The starting design was an antibody Fv, modelled against a helix and a neighbouring loop of a nuclear transport factor 2 family protein from Phenylobacterium.

Target sequence: MSRAEIVRAYLKAIEDRGDSLGCFAEDAVQEEFPNALVPTGARRTLADLREAAERGQGVLRSETYEVINLLESGNVVAAEVLWRGVLAVPLRSLQPGDAMKARFAVFFEFEGDKIRRQRNYDCFEPF

Starting design: VH: QVQLVQSGAEVKKPGASVKVSCKASGYTFIYSYIHWVRQAPGQGLEWMGYIDGKNRKTKYNEKFRGKATMTSDTSASTAYMELSSLRSDDTAVYYCARSPRGLYTIFYWGQGTTVTVSS VL: DIVMTQSPSTLSASVGDRVTITCKASQDIDYKLAWYQQKPGKAPKLLISDEFGLQSGVPSRFSGSGSGTEFTLTISSLQPDDFATYFCQQLKSSPVTFGQGTKLEIK

Folding the sequences together gives this model.
């Protein structure tokens, strides 16, 4: 499976509420830079990613990742994604059933066929 | 709409037990923590614990360990809380309450179940 | 356990007043706090939380502020519907803990 295929499978697993974390190295780190949903950003270990995935399943009814661009160079894959999340709970001005929408740029750095580092640049539509 | 509907009021004698039910609707049970919160007459809110709707694992406030037993039936989207060896100071309103799994923010509360323990 | 202490325990005020309720945590909880309103004989209702903000249907006269160990709930212009008991809840860790409550009464 190519690294690009691994990234596509990861995003699909999130949509399907499947096991999305098998593609990460045990010492992987995700950085989410400051954005409208997470104003101070976050740095997550694999354990933190597991907790975040579980929380997302409680906060969202569904989510979709439409990959509009995917580039691979060496051990780096970059994805441009149109993201949509349907809320299960009220969030700020949004109600359950409303959708959050964002454009993500995500950089995945691989060691072998495992993701070692991930950087997220999440551009949310206003909410 | 999301609802938590609890079983009706109970009057019990000291030493008895009581089991309160909490039926969840309008939301996916397995993505929830179902909390139990006690409020004695004229008193504040006291967290008793939660049950994880996905794996049925529990977390208890140590004060209630051995007094309260929390269970659930996923197919019925129902959580239960049983109080054993009732004493008069167990007289209270017992609420079930829902947070998203992994969070403690309570978005939805049941209507409460009054348990009265008197001789 | 994180102990939450509210002050005052009872507050008497008139319609139109600005009121402030304080909640103090026994240790640093960052911004992780929620406020609830409870009317007699009713279940509590979520007003404000750190991640989810002011809840739908809650008037904009309600606001929350603070971080670390000290937090406030402010009602900018008290209305008749606001006479109730208010609880804070820390969201940082288990065991989940609430403040003891503040009863807001009409003067």
């Amino acid at each position: 499976m190519s690294r690009a295929e691994i990234v596509r499978a990861y995003l699909k697993a999130i949509e399907d509420r499947g096991d999305s974390l098998g593609c990460f190295a045990e010492d992987a780190v995700q950085e989410e830079f400051p954005n409208a949903l997470v104003p101070t950003g976050a740095r997550r270990t694999l354990a933190d990613l597991r907790e975040a995935a579980e929380r997302g399943q409680g906060v969202l009814r569904s989510e979709t990742y439409e990959v509009i661009n995917l580039l691979e160079s060496g051990n780096v894959v970059a994805a441009e994604v149109l993201w949509r999340g349907v809320l299960a709970v009220p969030l700020r001005s949004l109600q359950p059933g409303d959708a959050m929408k964002a454009r993500f740029a995500v950089f995945f750095e691989f060691e072998g066929d495992k993701i070692r580092r991930q950087r997220n640049y999440d551009c949310f539509e206003p909410f | 709409q999301v609802q938590l509907v609890q079983s009706g009021a109970e009057v019990k004698k000291p030493g008895a037990s009581v089991k309160v039910s909490c039926k969840a609707s309008g939301y996916t049970f397995i993505y929830s923590y179902i909390h139990w919160v006690r409020q004695a007459p004229g008193q504040g809110l006291e967290w008793m614990g939660y049950i994880d709707g996905k794996n049925r694992k529990t977390k208890y406030n140590e004060k209630f360990r051995g007094k309260a037993t929390m269970t659930s039936d996923t197919s019925a989207s129902t959580a239960y809380m049983e109080l054993s060896s009732l004493r008069s100071d167990d007289t209270a309103v017992y609420y079930c309450a829902r947070s998203p799994r992994g969070l403690y923010t309570i978005f939805y509360w049941g209507q409460g179940t009054t348990v009265t323990v008197s001789s | 356990d994180i102990v939450m202490t509210q002050s005052p325990s009872t507050l008497s005020a008139s319609v139109g007043d600005r009121v402030t309720i304080t909640c103090k945590a026994s240790q640093d909880i960052d911004y992780k706090l929620a406020w609830y309103q409870q009317k007699p004989g009713k279940a509590p209702k979520l007003l404000i939380s750190d991640e989810f903000g002011l809840q739908s249907g809650v008037p904009s006269r309600f606001s929350g502020s603070g971080s670390g160990t000290e937090f406030t709930l402010t009602i900018s212009s008290l209305q008749p519907d606001d006479f109730a008991t208010y609880f804070c809840q820390q969201l940082k860790s288990s065991p989940v803990t609430f403040g003891q409550g503040t009863k807001l009464e009409i003067k």

All structures and binding effects here come from computation, not experiment. HC and LC mark the binder's heavy and light chains, each numbered sequentially.

CDR-H3 formed the centre of the interface. On the target's helix, HC R101 made a salt bridge with E54, HC L103 lay against R55, and HC P100 covered G58 and V59. On the target's loop, HC F107 rested on V89 and P90. LC F52 spanned both elements, touching target V59, V89 and L91 and sharing a backbone hydrogen bond with R92.

Around this centre, HC Y27 touched target A88 and hydrogen-bonded to the G58 backbone, HC Y31 leaned on target Q57, and LC S56 hydrogen-bonded to target Q95. This design was the first template, meaning the best so far, from which each trial was made.

## Trial 1: HC Y31D and HC R98Y

HC Y31 lay against target Q57, while HC R98 grazed target G58 and V89. Computed binding went down sharply. The variant could not be placed reliably, so its contacts are unknown, and either mutation could have been responsible.

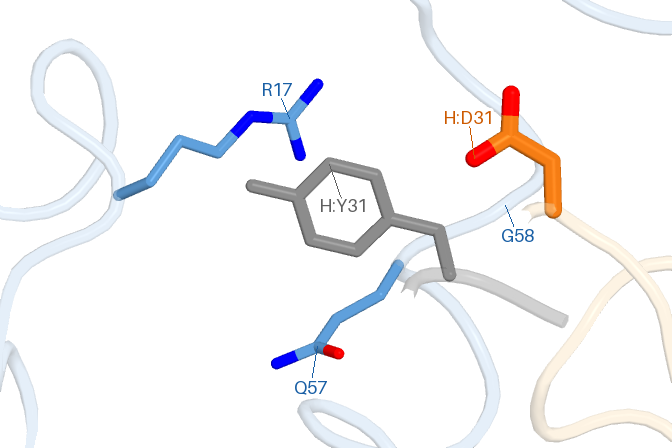
HC Y31D near target R17, Q57 and G58, with the old side chain gray, the new one orange and target residues blue. In every panel, a dashed line is a polar contact in that particular model; the text follows the consensus of the predictions, so the two can differ.

## Trial 2: HC R56G and HC R101G

Glycine replaced two arginines: HC R56, which had no stable target contact, and HC R101, the partner of target E54. The variant ranked worse. No dependable pose emerged, but the lost charges or a more flexible backbone may have contributed.

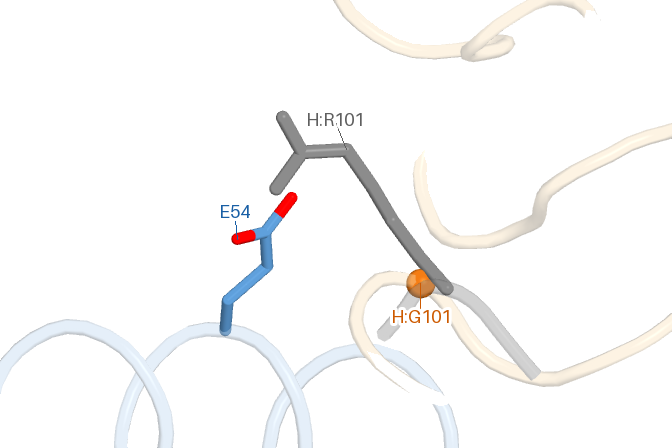
HC R101G beside target E54.

## Trial 3: HC R98K and HC F107M

HC R98 only brushed target G58 and V89, whereas HC F107 sat on target V89 and P90. Predicted binding was greatly reduced, and the binder's position became uncertain. Flexible methionine may cover that hydrophobic patch less well than a ring, though the lysine could also have been at fault.

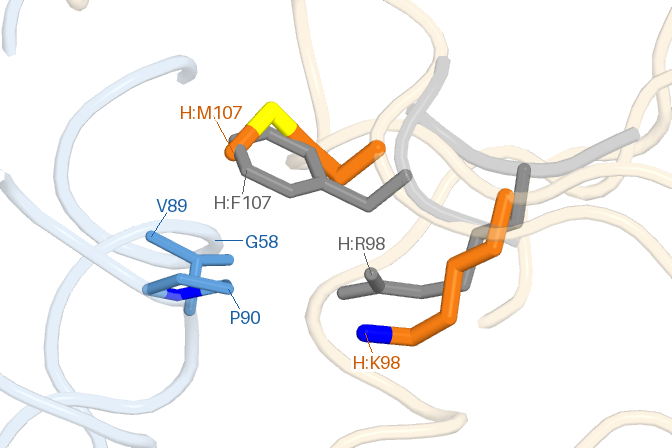
HC F107M and HC R98K with target G58, V89 and P90.

## Trial 4: LC Y31N and LC E51I

LC Y31 had no lasting contact, and LC E51 just reached target R92. Predicted binding was essentially unchanged, and the template was kept. Neither new residue engaged the target, suggesting that both positions were peripheral.

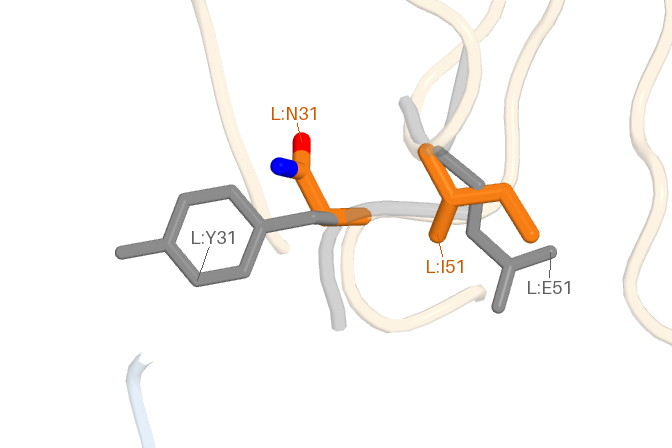
LC E51I and LC Y31N, with no target residue close enough to draw.

## Trial 5: HC Y31S and HC R101E

These mutations replaced the ring on target Q57 and reversed the charge facing target E54. The design ranked far worse and had no trustworthy pose. Repulsion between the glutamates is plausible, but its effect cannot be separated from losing the tyrosine.

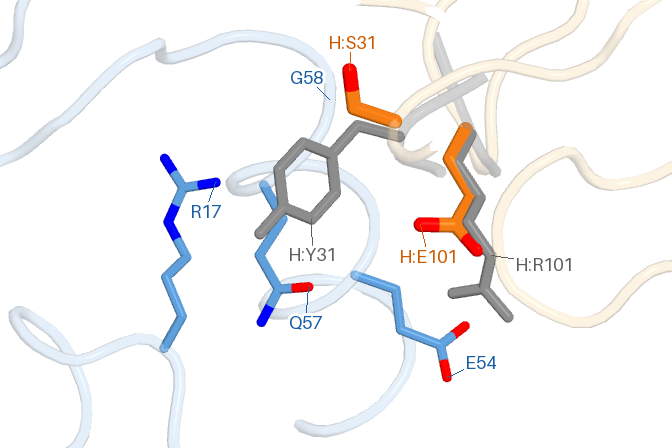
HC R101E and HC Y31S overlaid on the template's pose, near target R17, E54, Q57 and G58.

## Trial 6: HC Y31F and HC R101E

The same charge reversal opposite target E54 was paired with removing only the hydroxyl of the tyrosine on target Q57. Computed binding again fell steeply, leaving the contacts unresolved. Keeping the ring did not rescue the design, which casts suspicion on the glutamate, although the hydroxyl might also matter.

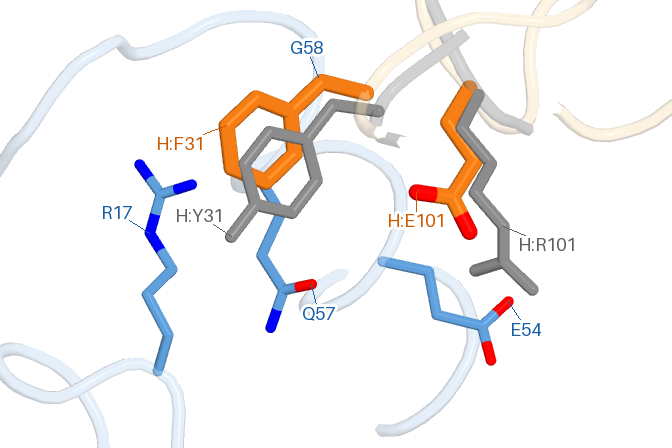
HC Y31F and HC R101E overlaid on the template's pose, near target R17, E54, Q57 and G58.

## Trial 7: HC R101Q and LC F52W

HC R101 paired with target E54, and LC F52 nestled among target V59, V89 and L91. By the model, the variant was much less likely to bind. It found no convincing placement. Tryptophan may have been too bulky for that hydrophobic site, though the glutamine's share is unknown.

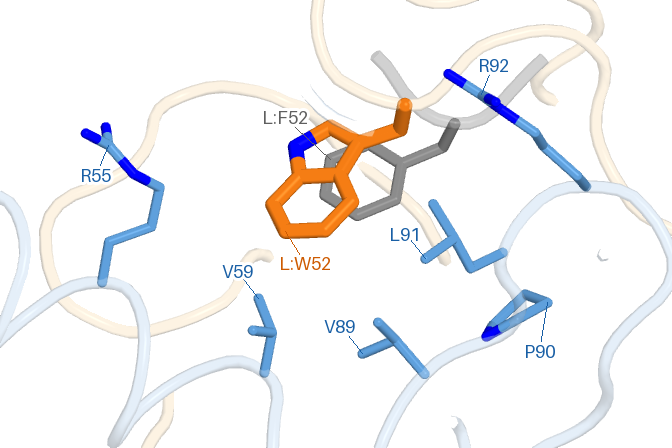
LC F52W among target R55, V59, V89, P90, L91 and R92.

## Trial 8: HC Y31K and LC S56K

Lysines replaced the tyrosine touching target Q57 and the serine hydrogen-bonded to target Q95. Together they were predicted to diminish binding greatly. The complex was poorly defined, so it is only an inference that long, charged side chains fit badly at one or both sites.

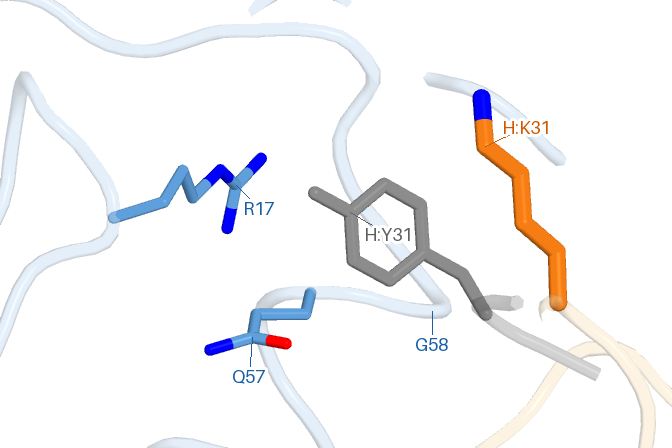
HC Y31K near target R17, Q57 and G58.

## Trial 9: HC N55D and HC R101S

HC N55 made no persistent contact, while HC R101 held the salt bridge to target E54. The variant ranked about the same and was not adopted. HC S101 still touched target E54, and HC D55 stayed unengaged. The salt bridge therefore seemed dispensable, and its loss alone probably did not explain the earlier declines.

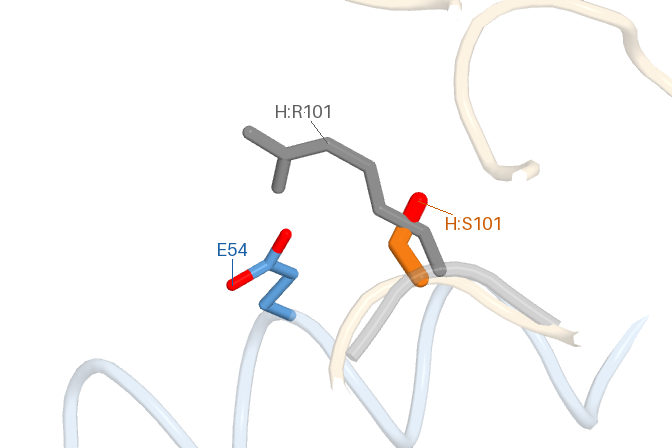
HC R101S beside target E54.

## Trial 10: HC Y31R and LC Q55Y

HC Y31 rested on target Q57, and LC Q55 skimmed target P90. Predicted binding was strongly reduced, with no reliable structure to inspect. Arginine may be unwelcome near target R17, but declines with chemically diverse replacements hint that the tyrosine itself mattered. Each, however, came with another mutation.

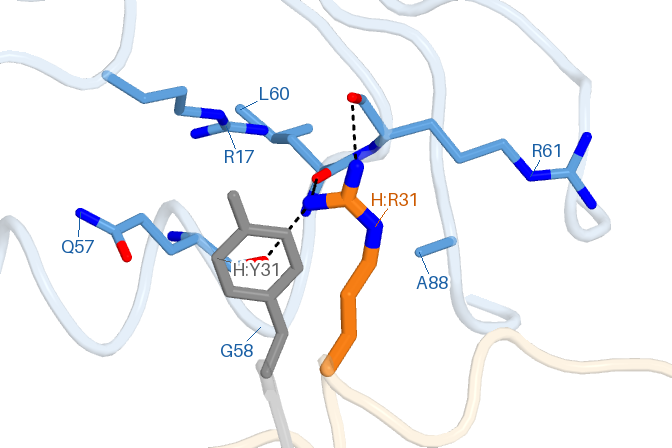
HC Y31R with nearby target residues, including R17, Q57 and R61.

## Trial 11: HC T105I and LC Y31N

Neither original residue was in regular contact with the target. Computed binding went up, and this variant became the template. The new side chains made no stable contacts either, although HC Y27 gained one with target V89. The contacts do not readily explain the gain; isoleucine may have acted indirectly on the shape of CDR-H3, but it was not tested alone.

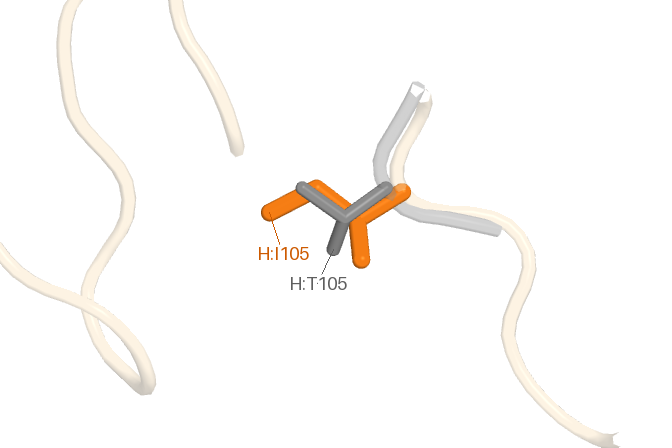
HC T105I, with no target residue close enough to draw.

## Trial 12: HC R101K and HC G102F

HC R101 bridged to target E54, while HC G102 lightly touched target R55. The pair was predicted to boost binding greatly, and both mutations entered the template. HC F102 lay against target E51 and E54, HC K101 only brushed target E54 and R55, and HC Y27 lost its contact with target V89. Glutamates have nonpolar stems, and a ring covering two of them a helical turn apart probably offered more than the salt bridge had.

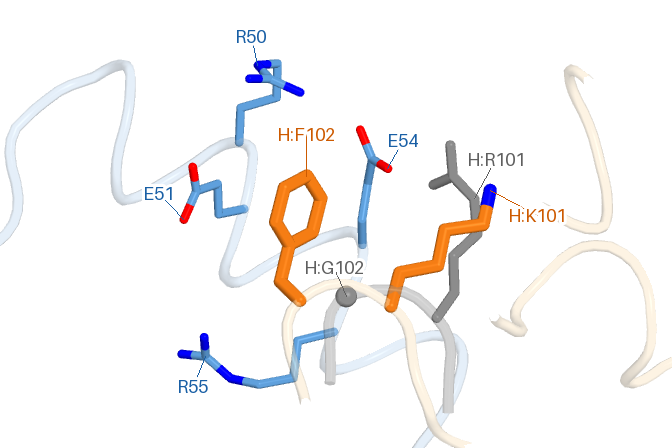
HC G102F and HC R101K beside target R50, E51, E54 and R55.

## Trial 13: HC K101G and HC F102R

HC K101 grazed target E54 and R55, and HC F102 covered target E51 and E54. The variant ranked far worse than the template.

Yet it gained contacts. HC R102 formed a salt bridge with target E51 and a backbone hydrogen bond with R55, while HC G101 made a backbone hydrogen bond with target Q57. HC P100 reached target V89, and LC E51 formed a salt bridge with target R55. Polar contacts must compete with water, so these may not have repaid the lost ring. The glycine may also have loosened the loop.

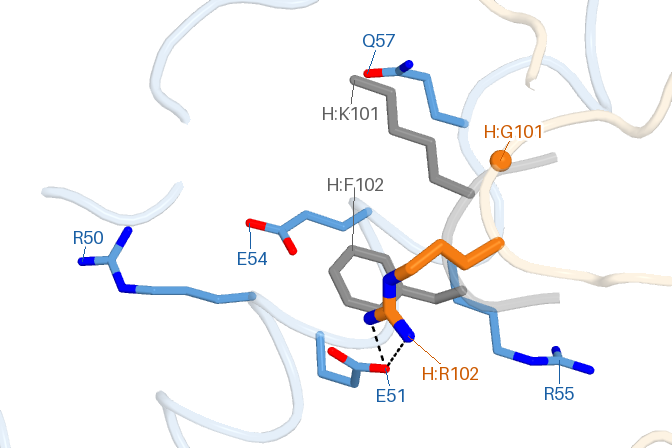
HC F102R and HC K101G with target R50, E51, E54, R55 and Q57.

## Trial 14: HC F102G and LC D30E

This trial removed the ring lying on target E51 and E54 and lengthened LC D30, which had no consistent contact. Computed binding dropped far below the template's. HC G102 merely skimmed target R55, LC E30 stayed unengaged, and HC Y27 regained target V89. Because HC K101 remained and the LC mutation was conservative, the phenylalanine was probably the main source of the gain in trial 12.

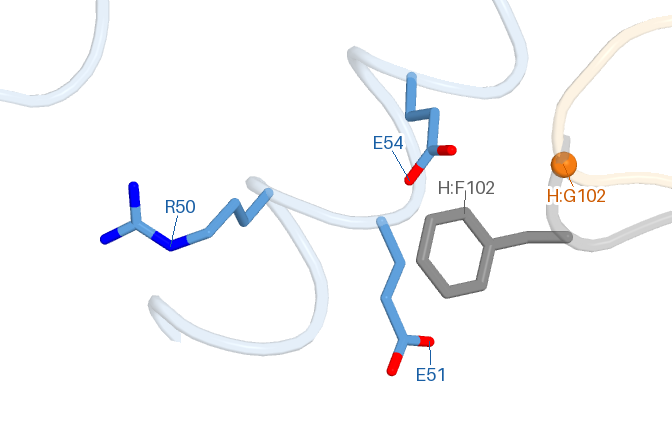
HC F102G near target R50, E51 and E54.

## The final design and what the target wants

The best design came from trial 12 and ranked far better than the start. It carried HC R101K, HC G102F, HC T105I and LC Y31N, and its interface was predicted with moderate confidence.

Final design: VH: QVQLVQSGAEVKKPGASVKVSCKASGYTFIYSYIHWVRQAPGQGLEWMGYIDGKNRKTKYNEKFRGKATMTSDTSASTAYMELSSLRSDDTAVYYCARSPKFLYIIFYWGQGTTVTVSS VL: DIVMTQSPSTLSASVGDRVTITCKASQDIDNKLAWYQQKPGKAPKLLISDEFGLQSGVPSRFSGSGSGTEFTLTISSLQPDDFATYFCQQLKSSPVTFGQGTKLEIK

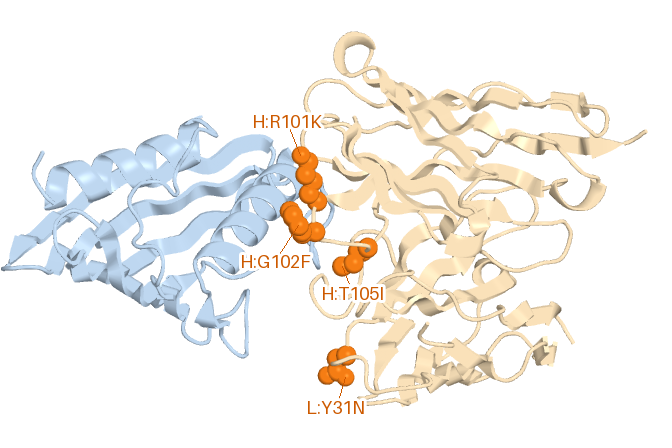
The final complex, with the target pale blue, the binder pale orange and side chains that differ from the start as orange spheres.

The predictions favor aromatic and nonpolar cover across the target's helix and loop. The clearest case is phenylalanine at HC 102, over target E51 and E54. Alongside it, HC P100 sat on target G58 and V59, HC L103 on target R55, HC F107 on target V89 and P90, and LC F52 on target V59, V89 and L91.

At the rim, the predictions favor keeping HC Y31 against target R17 and Q57, and the small LC S56 against target Q95. HC Y27 ended on target R61, and HC Y108 hydrogen-bonded to the backbone of target A88. HC D52 lay near target E54, a possible repulsion that went untested.

HC 101 appeared to need no salt bridge and accepted serine or lysine, whereas variants with glutamate, glutamine or glycine there ranked worse. With the caution that all mutations came in pairs, the predictions also argue against replacing HC Y31 or HC F107, enlarging LC F52, or giving up the HC F102 ring, even for a complementary charge.